Student: The target is an Hpt domain-containing protein from Gammaproteobacteria: MEEAPPASGGIENDPELQEIFKQETSSHFATISGFIEQTRAGNNDAAQIPAEIPRAFHTICGSARMVGLMPLASLNKSLELYTDSLVEQQQAPDKTALALMEDGVDTGKALIAWLFDKSQAEPNIESLLSRIEAAGQRRRPSAPKKQPTTDTPPESN

The starting design is an 86-residue minibinder: SFGNLSPEEIREILRKIRIPDPKEMAEKFLELIQEVLGVSFSEEEKEKIRKELEYHLREYDANDEYLLLMFYAFIKVLSEVKRRQQ

Where do they meet?

Tutor: Mainly along target helices, where Ile20, Phe21 and Met66 offer nonpolar surface amid Glu16, Glu24, His58, Thr59 and Ser63. The binder lays helix 4 across this patch, with support from helix 3. Every structure and binding effect discussed here is computed, not measured.

Student: What happens to binding with Y66Q?

Tutor: It is predicted to get far weaker. Binder Tyr66, in helix 4, rests against target Glu24, Thr59, Ser63 and Met66, whereas the mutant has no reliable placement. Glutamine probably cannot replace the ring's broad surface. The parent sequence, meaning the best design so far, stays.

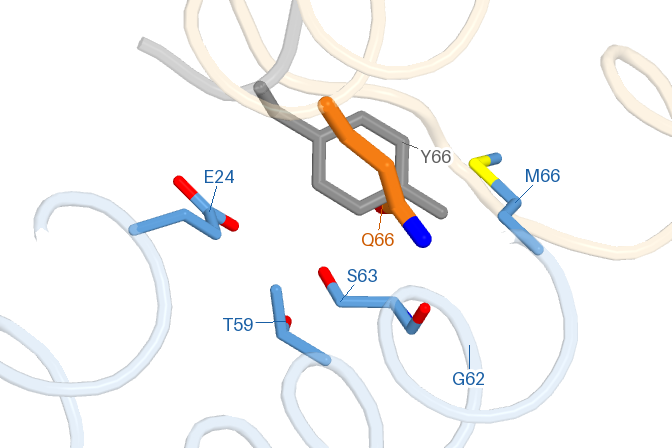
Y66Q, with the old side chain gray, the new one orange, and target Glu24, Thr59, Ser63 and Met66 blue. Throughout, dashed lines are the polar contacts of just the one model drawn; only those that persist from model to model count as bonds in the text.

Student: Is the R84A mutant the better binder?

Tutor: No, it is predicted comparable, and is not kept. Neither arginine nor alanine at this helix 4 position holds a contact with the target.

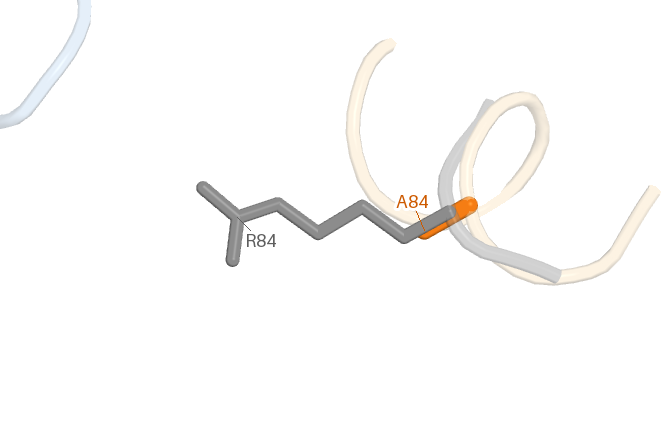
R84A, with the old binder laid onto the new pose and no target residue close enough to draw.

Student: What do L68M, A73G and F74M do to affinity?

Tutor: They sharply reduce predicted affinity, leaving no dependable pose. In the parent's helix 4, Leu68 meets target Ile20, Ala73 meets target Met66, and Phe74 has no lasting target contact. Glycine may loosen the helix, but any of the three could be responsible.

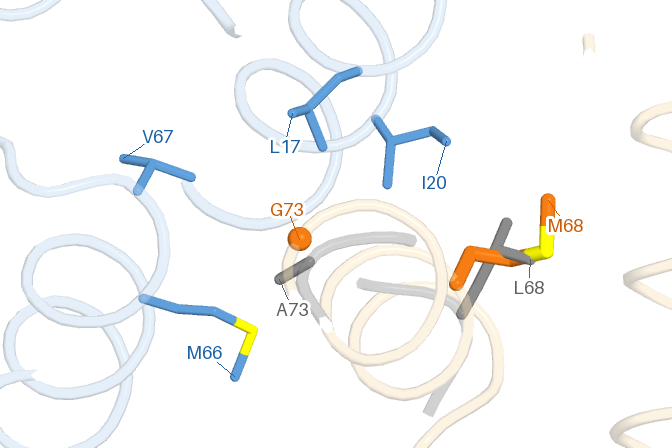
A73G and L68M near target Leu17, Ile20, Met66 and Val67.

Student: Do S1T, M70R and R84K make a better or a worse binder?

Tutor: A far worse one, as modelled, with uncertain docking. Of these binder residues, only Met70 steadily touches the target, at Met66. Putting a charge into that nonpolar contact is a plausible cause.

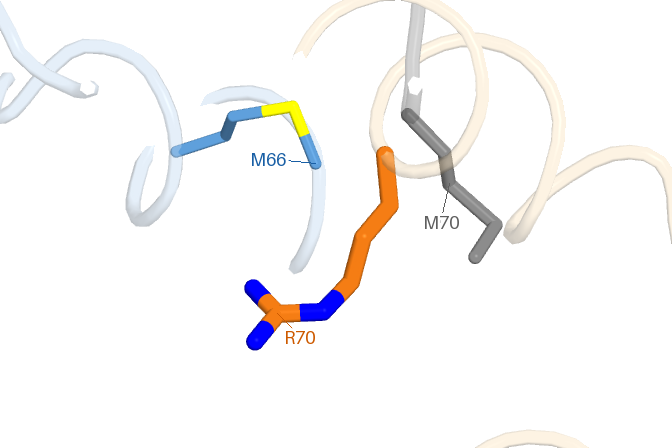
M70R beside target Met66.

Student: What happens if we go with R11M?

Tutor: Predicted binding gets much weaker, and no trustworthy pose emerges. Binder Arg11, in helix 1, only grazes target Gln23, so the contacts do not explain this.

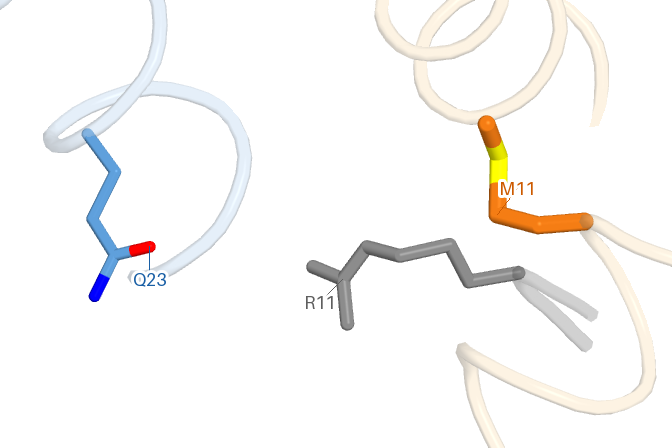
R11M beside target Gln23.

Student: Is the mutant with E65Q and Y66F better?

Tutor: Yes, predicted better, and it becomes the parent sequence. Binder Glu65 only brushes target Gln23 and Glu24; Gln65 lies against both and hydrogen-bonds to target Gln23 and the Ile20 backbone. Removing a negative charge beside Glu24 may also help. Binder Phe66 loses target Ser63 but still covers Glu24, Thr59 and Met66, adding a backbone hydrogen bond to Glu24. The two contributions cannot be separated.

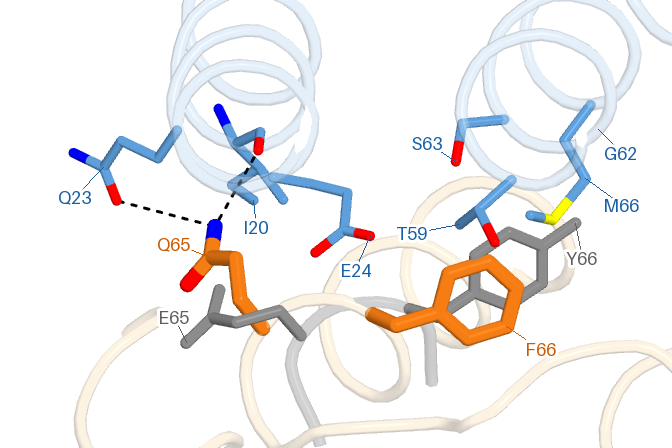
E65Q and Y66F among target Ile20, Gln23, Glu24, Thr59 and Met66.

Student: How do Y72L and L78I affect affinity?

Tutor: They greatly reduce it in the prediction. Binder Leu72 touches target Ile20 as Tyr72 does, and position 78 stays off the interface, though binder Gln65 stops packing against target Gln23. The ring may cover Ile20 better, but these small changes hardly explain the drop.

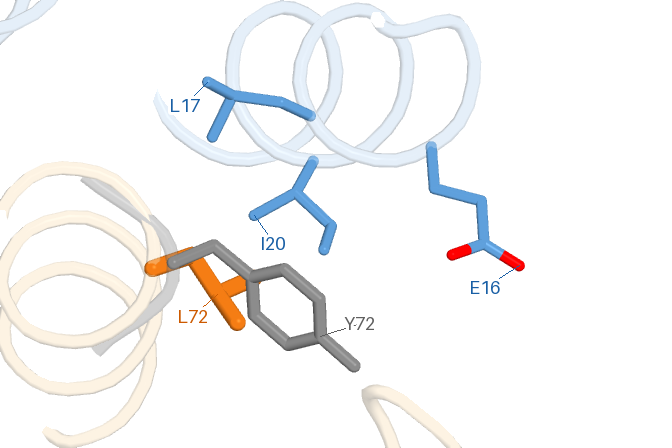
Y72L near target Glu16, Leu17 and Ile20.

Student: Does H56Y make the binder better or worse?

Tutor: Better, by prediction, so it joins the parent sequence. Both rings reach from helix 3 to target Met66, and the larger tyrosine may suit methionine better. Elsewhere, binder Tyr72 gains contact with target Glu16, while binder Asp61 loses a salt bridge to target Arg55.

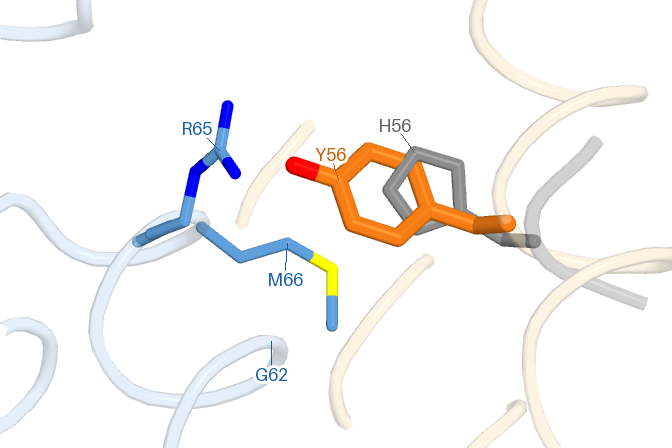
H56Y beside target Gly62, Arg65 and Met66.

Student: What happens with F66I, L69Y and V77W?

Tutor: Modelled binding gets far weaker, with no convincing pose. Binder Leu69 nestles among target Ile20, Phe21, Glu24, Ser63 and Met66, where tyrosine may not fit. The binder also loses its ring at 66 and gains bulk at 77, previously out of contact, so the cause is unresolved.

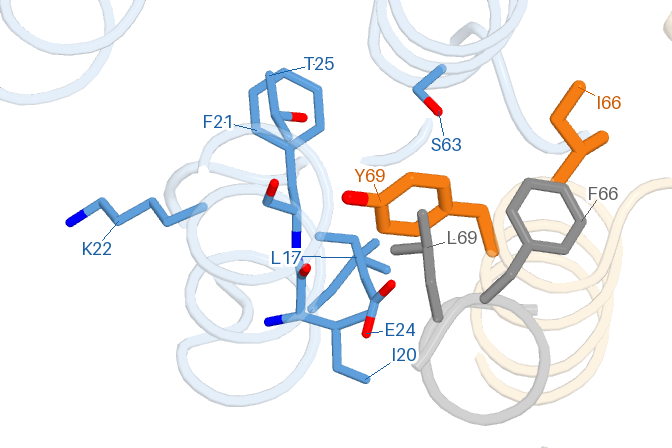
L69Y and F66I near target Ile20, Phe21, Glu24 and Ser63.

Student: Is the mutant with P7K, F66W and Y72K better?

Tutor: No, predicted far worse. Binder position 7 trades target Glu16 for Ile20, and Trp66 adds target Gly62 and Ser63. Binder Lys72 forms a salt bridge with target Glu16 but gives up Ile20. The new contacts may not repay that lost nonpolar cover, or tryptophan may be too bulky.

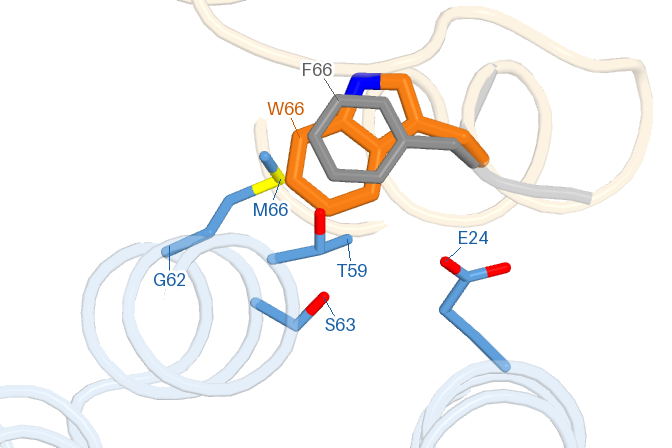
F66W against target Glu24, Thr59, Gly62, Ser63 and Met66.

Student: What do E59D and A73M do to affinity?

Tutor: They lower computed affinity greatly. In helix 3, the shorter Asp59 keeps Glu59's backbone hydrogen bond to target His58 but no longer lies against it. Binder Met73 reaches beyond target Met66 to Leu17 and Val67, while binder Leu69 loses target Glu24 and Tyr72 loses target Glu16. Perhaps methionine props the helix away.

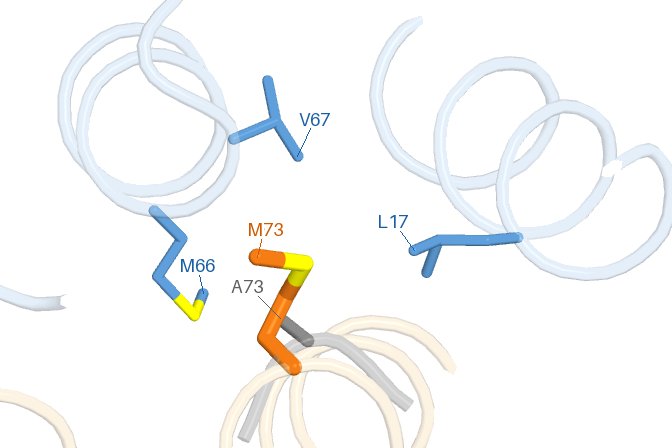
A73M near target Leu17, Met66 and Val67.

Student: Do L68Y, K76E and V77I give a better or a worse binder?

Tutor: A worse one, in the prediction. Binder Tyr68 keeps target Ile20, and Ile77 just skims target Met66. Binder Glu76 retains target Gly10 but brings a negative charge near target Asp14, so repulsion may contribute.

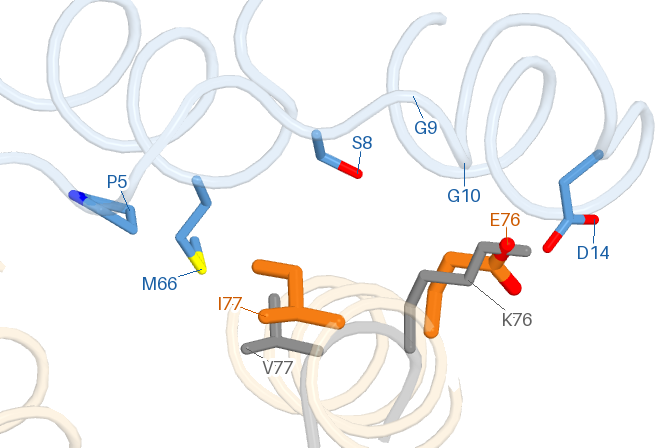
K76E and V77I near target Pro5, Gly10, Asp14 and Met66.

Student: What happens to binding with L5N, N63G and A73V?

Tutor: It is predicted to improve, and all three enter the parent sequence. Binder Val73 keeps alanine's contact with target Met66 and adds Pro5 and Leu17, although binder Leu69 loses target Glu24. In the binder's loops, position 5 stays out of contact and 63 loses a faint touch on Glu24. Compact valine plausibly fills a nonpolar gap without crowding, but the loop mutations may matter too.

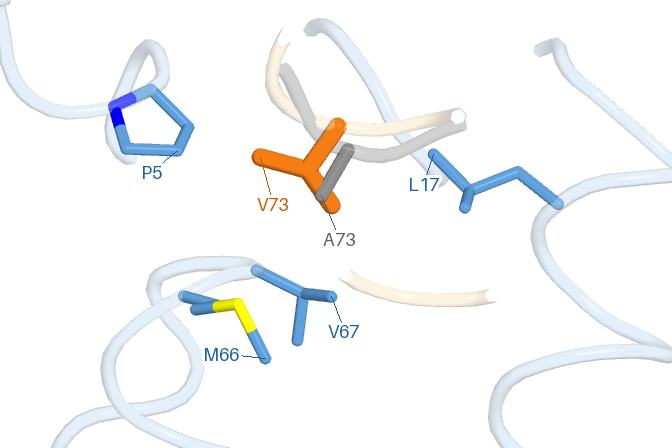
A73V among target Pro5, Leu17, Met66 and Val67.

Student: Is P7K alone an improvement?

Tutor: No, predicted comparable, so Pro7 stays in helix 1. Lysine keeps target Glu16 and adds Ile20, and binder Val77 picks up target Pro6. This suggests F66W or Y72K drives the earlier triple mutant's loss, though the parent differs.

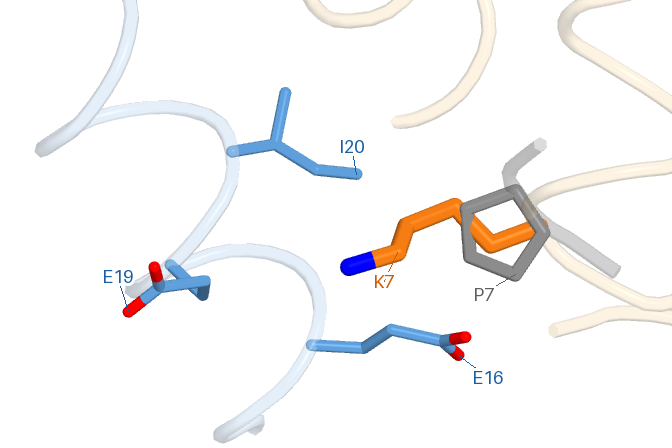
P7K near target Glu16, Glu19 and Ile20.

Student: What do Q65E and L78R do to affinity?

Tutor: Expected affinity falls steeply, and the pose becomes unreliable. Glutamate lacks the amide that lets binder Gln65 donate a hydrogen bond to the target's Ile20 backbone. Yet the starting design docks with Glu65, so arginine replacing binder Leu78, off the interface, may also disturb the fold.

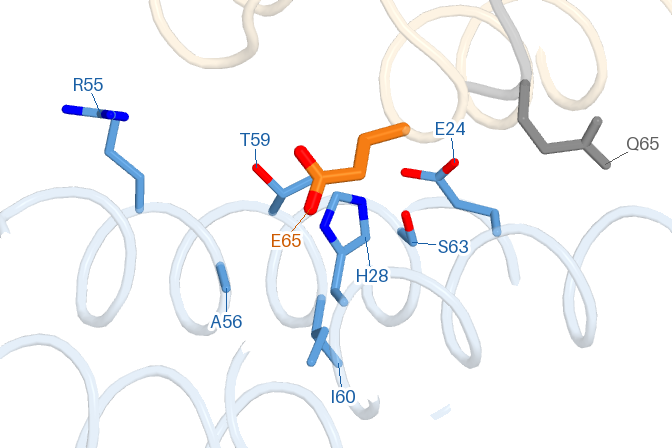
Q65E, with the mutant laid onto the parent's pose, near target Glu24, His28, Arg55 and Thr59.

Student: Is the binder better or worse with K48D, E52D and F66A?

Tutor: Far worse, as modelled, and the pose shifts. Binder Ala66 scarcely reaches target Glu24 and Thr59 and loses Met66. Two previously unengaged helix 3 positions join in: Asp48 forms salt bridges with target Arg65 and Lys77, and Asp52 hydrogen-bonds to target His58. But binder Tyr56 loses target Met66, and Glu59 loses target His58. The missing ring probably anchors the parent's pose.

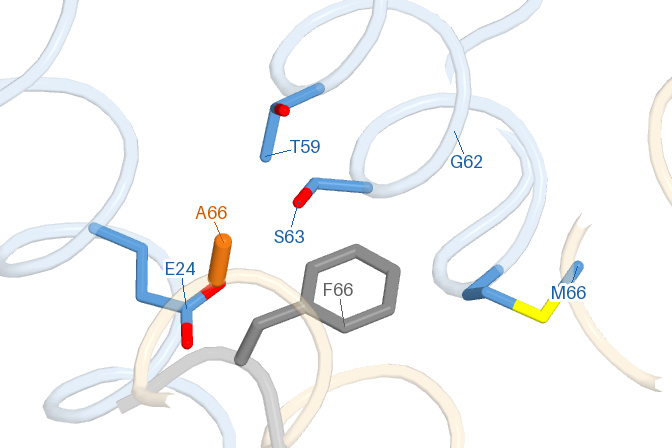
F66A near target Glu24, Thr59 and Met66.

Student: What happens if we go with Y55E?

Tutor: Predicted binding is roughly unchanged, and the parent stays. Binder Tyr55, in helix 3, hydrogen-bonds to target Arg65, while glutamate makes no lasting contact. That bond seems dispensable.

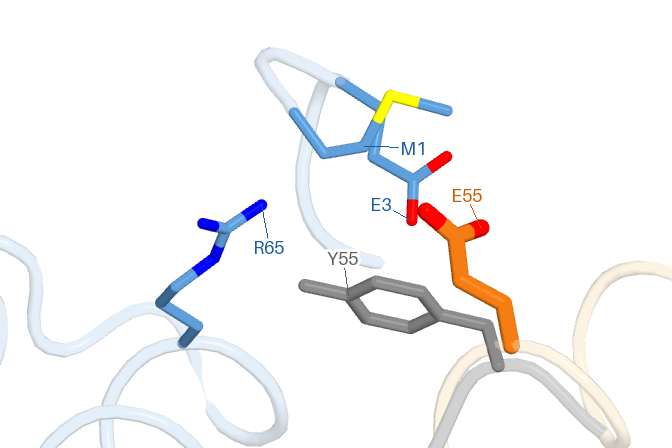
Y55E near target Met1, Glu3 and Arg65.

Student: Which design is best overall?

Tutor: The one carrying L5N, H56Y, N63G, E65Q, Y66F and A73V, predicted to bind far better than the start, with a confidently modelled interface: SFGNNSPEEIREILRKIRIPDPKEMAEKFLELIQEVLGVSFSEEEKEKIRKELEYYLREYDAGDQFLLLMFYVFIKVLSEVKRRQQ

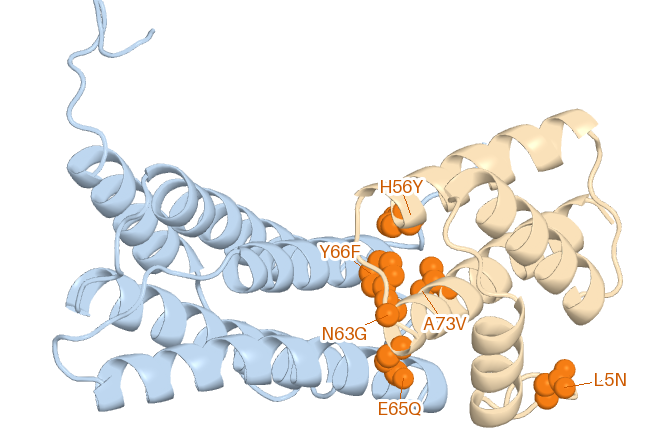
The final complex, with the target pale blue, the binder pale orange and side chains differing from the start as orange spheres.

Student: What does this target want from a binder?

Tutor: The predictions favor a nonpolar helix face over target Ile20 and Met66. On the binder, that means a phenyl-sized ring at 66, leucines at 68 and 69, Met70, Tyr72 and a compact valine at 73, with Tyr56 alongside. Around that core, they favor neutral Gln65 by target Gln23 and Glu24, Glu59 and Tyr60 against target His58, and positive Lys76 paired with target Asp14.

They disfavor losing the binder's ring at 66 and, for unclear reasons, replacing Arg11 with methionine. Less certainly, because these mutations come in groups, they disfavor extra bulk at 66 or 69, glycine or methionine at 73, losing the ring at 72, arginine at 70 or 78, and acidic side chains facing target Asp14 or Glu24.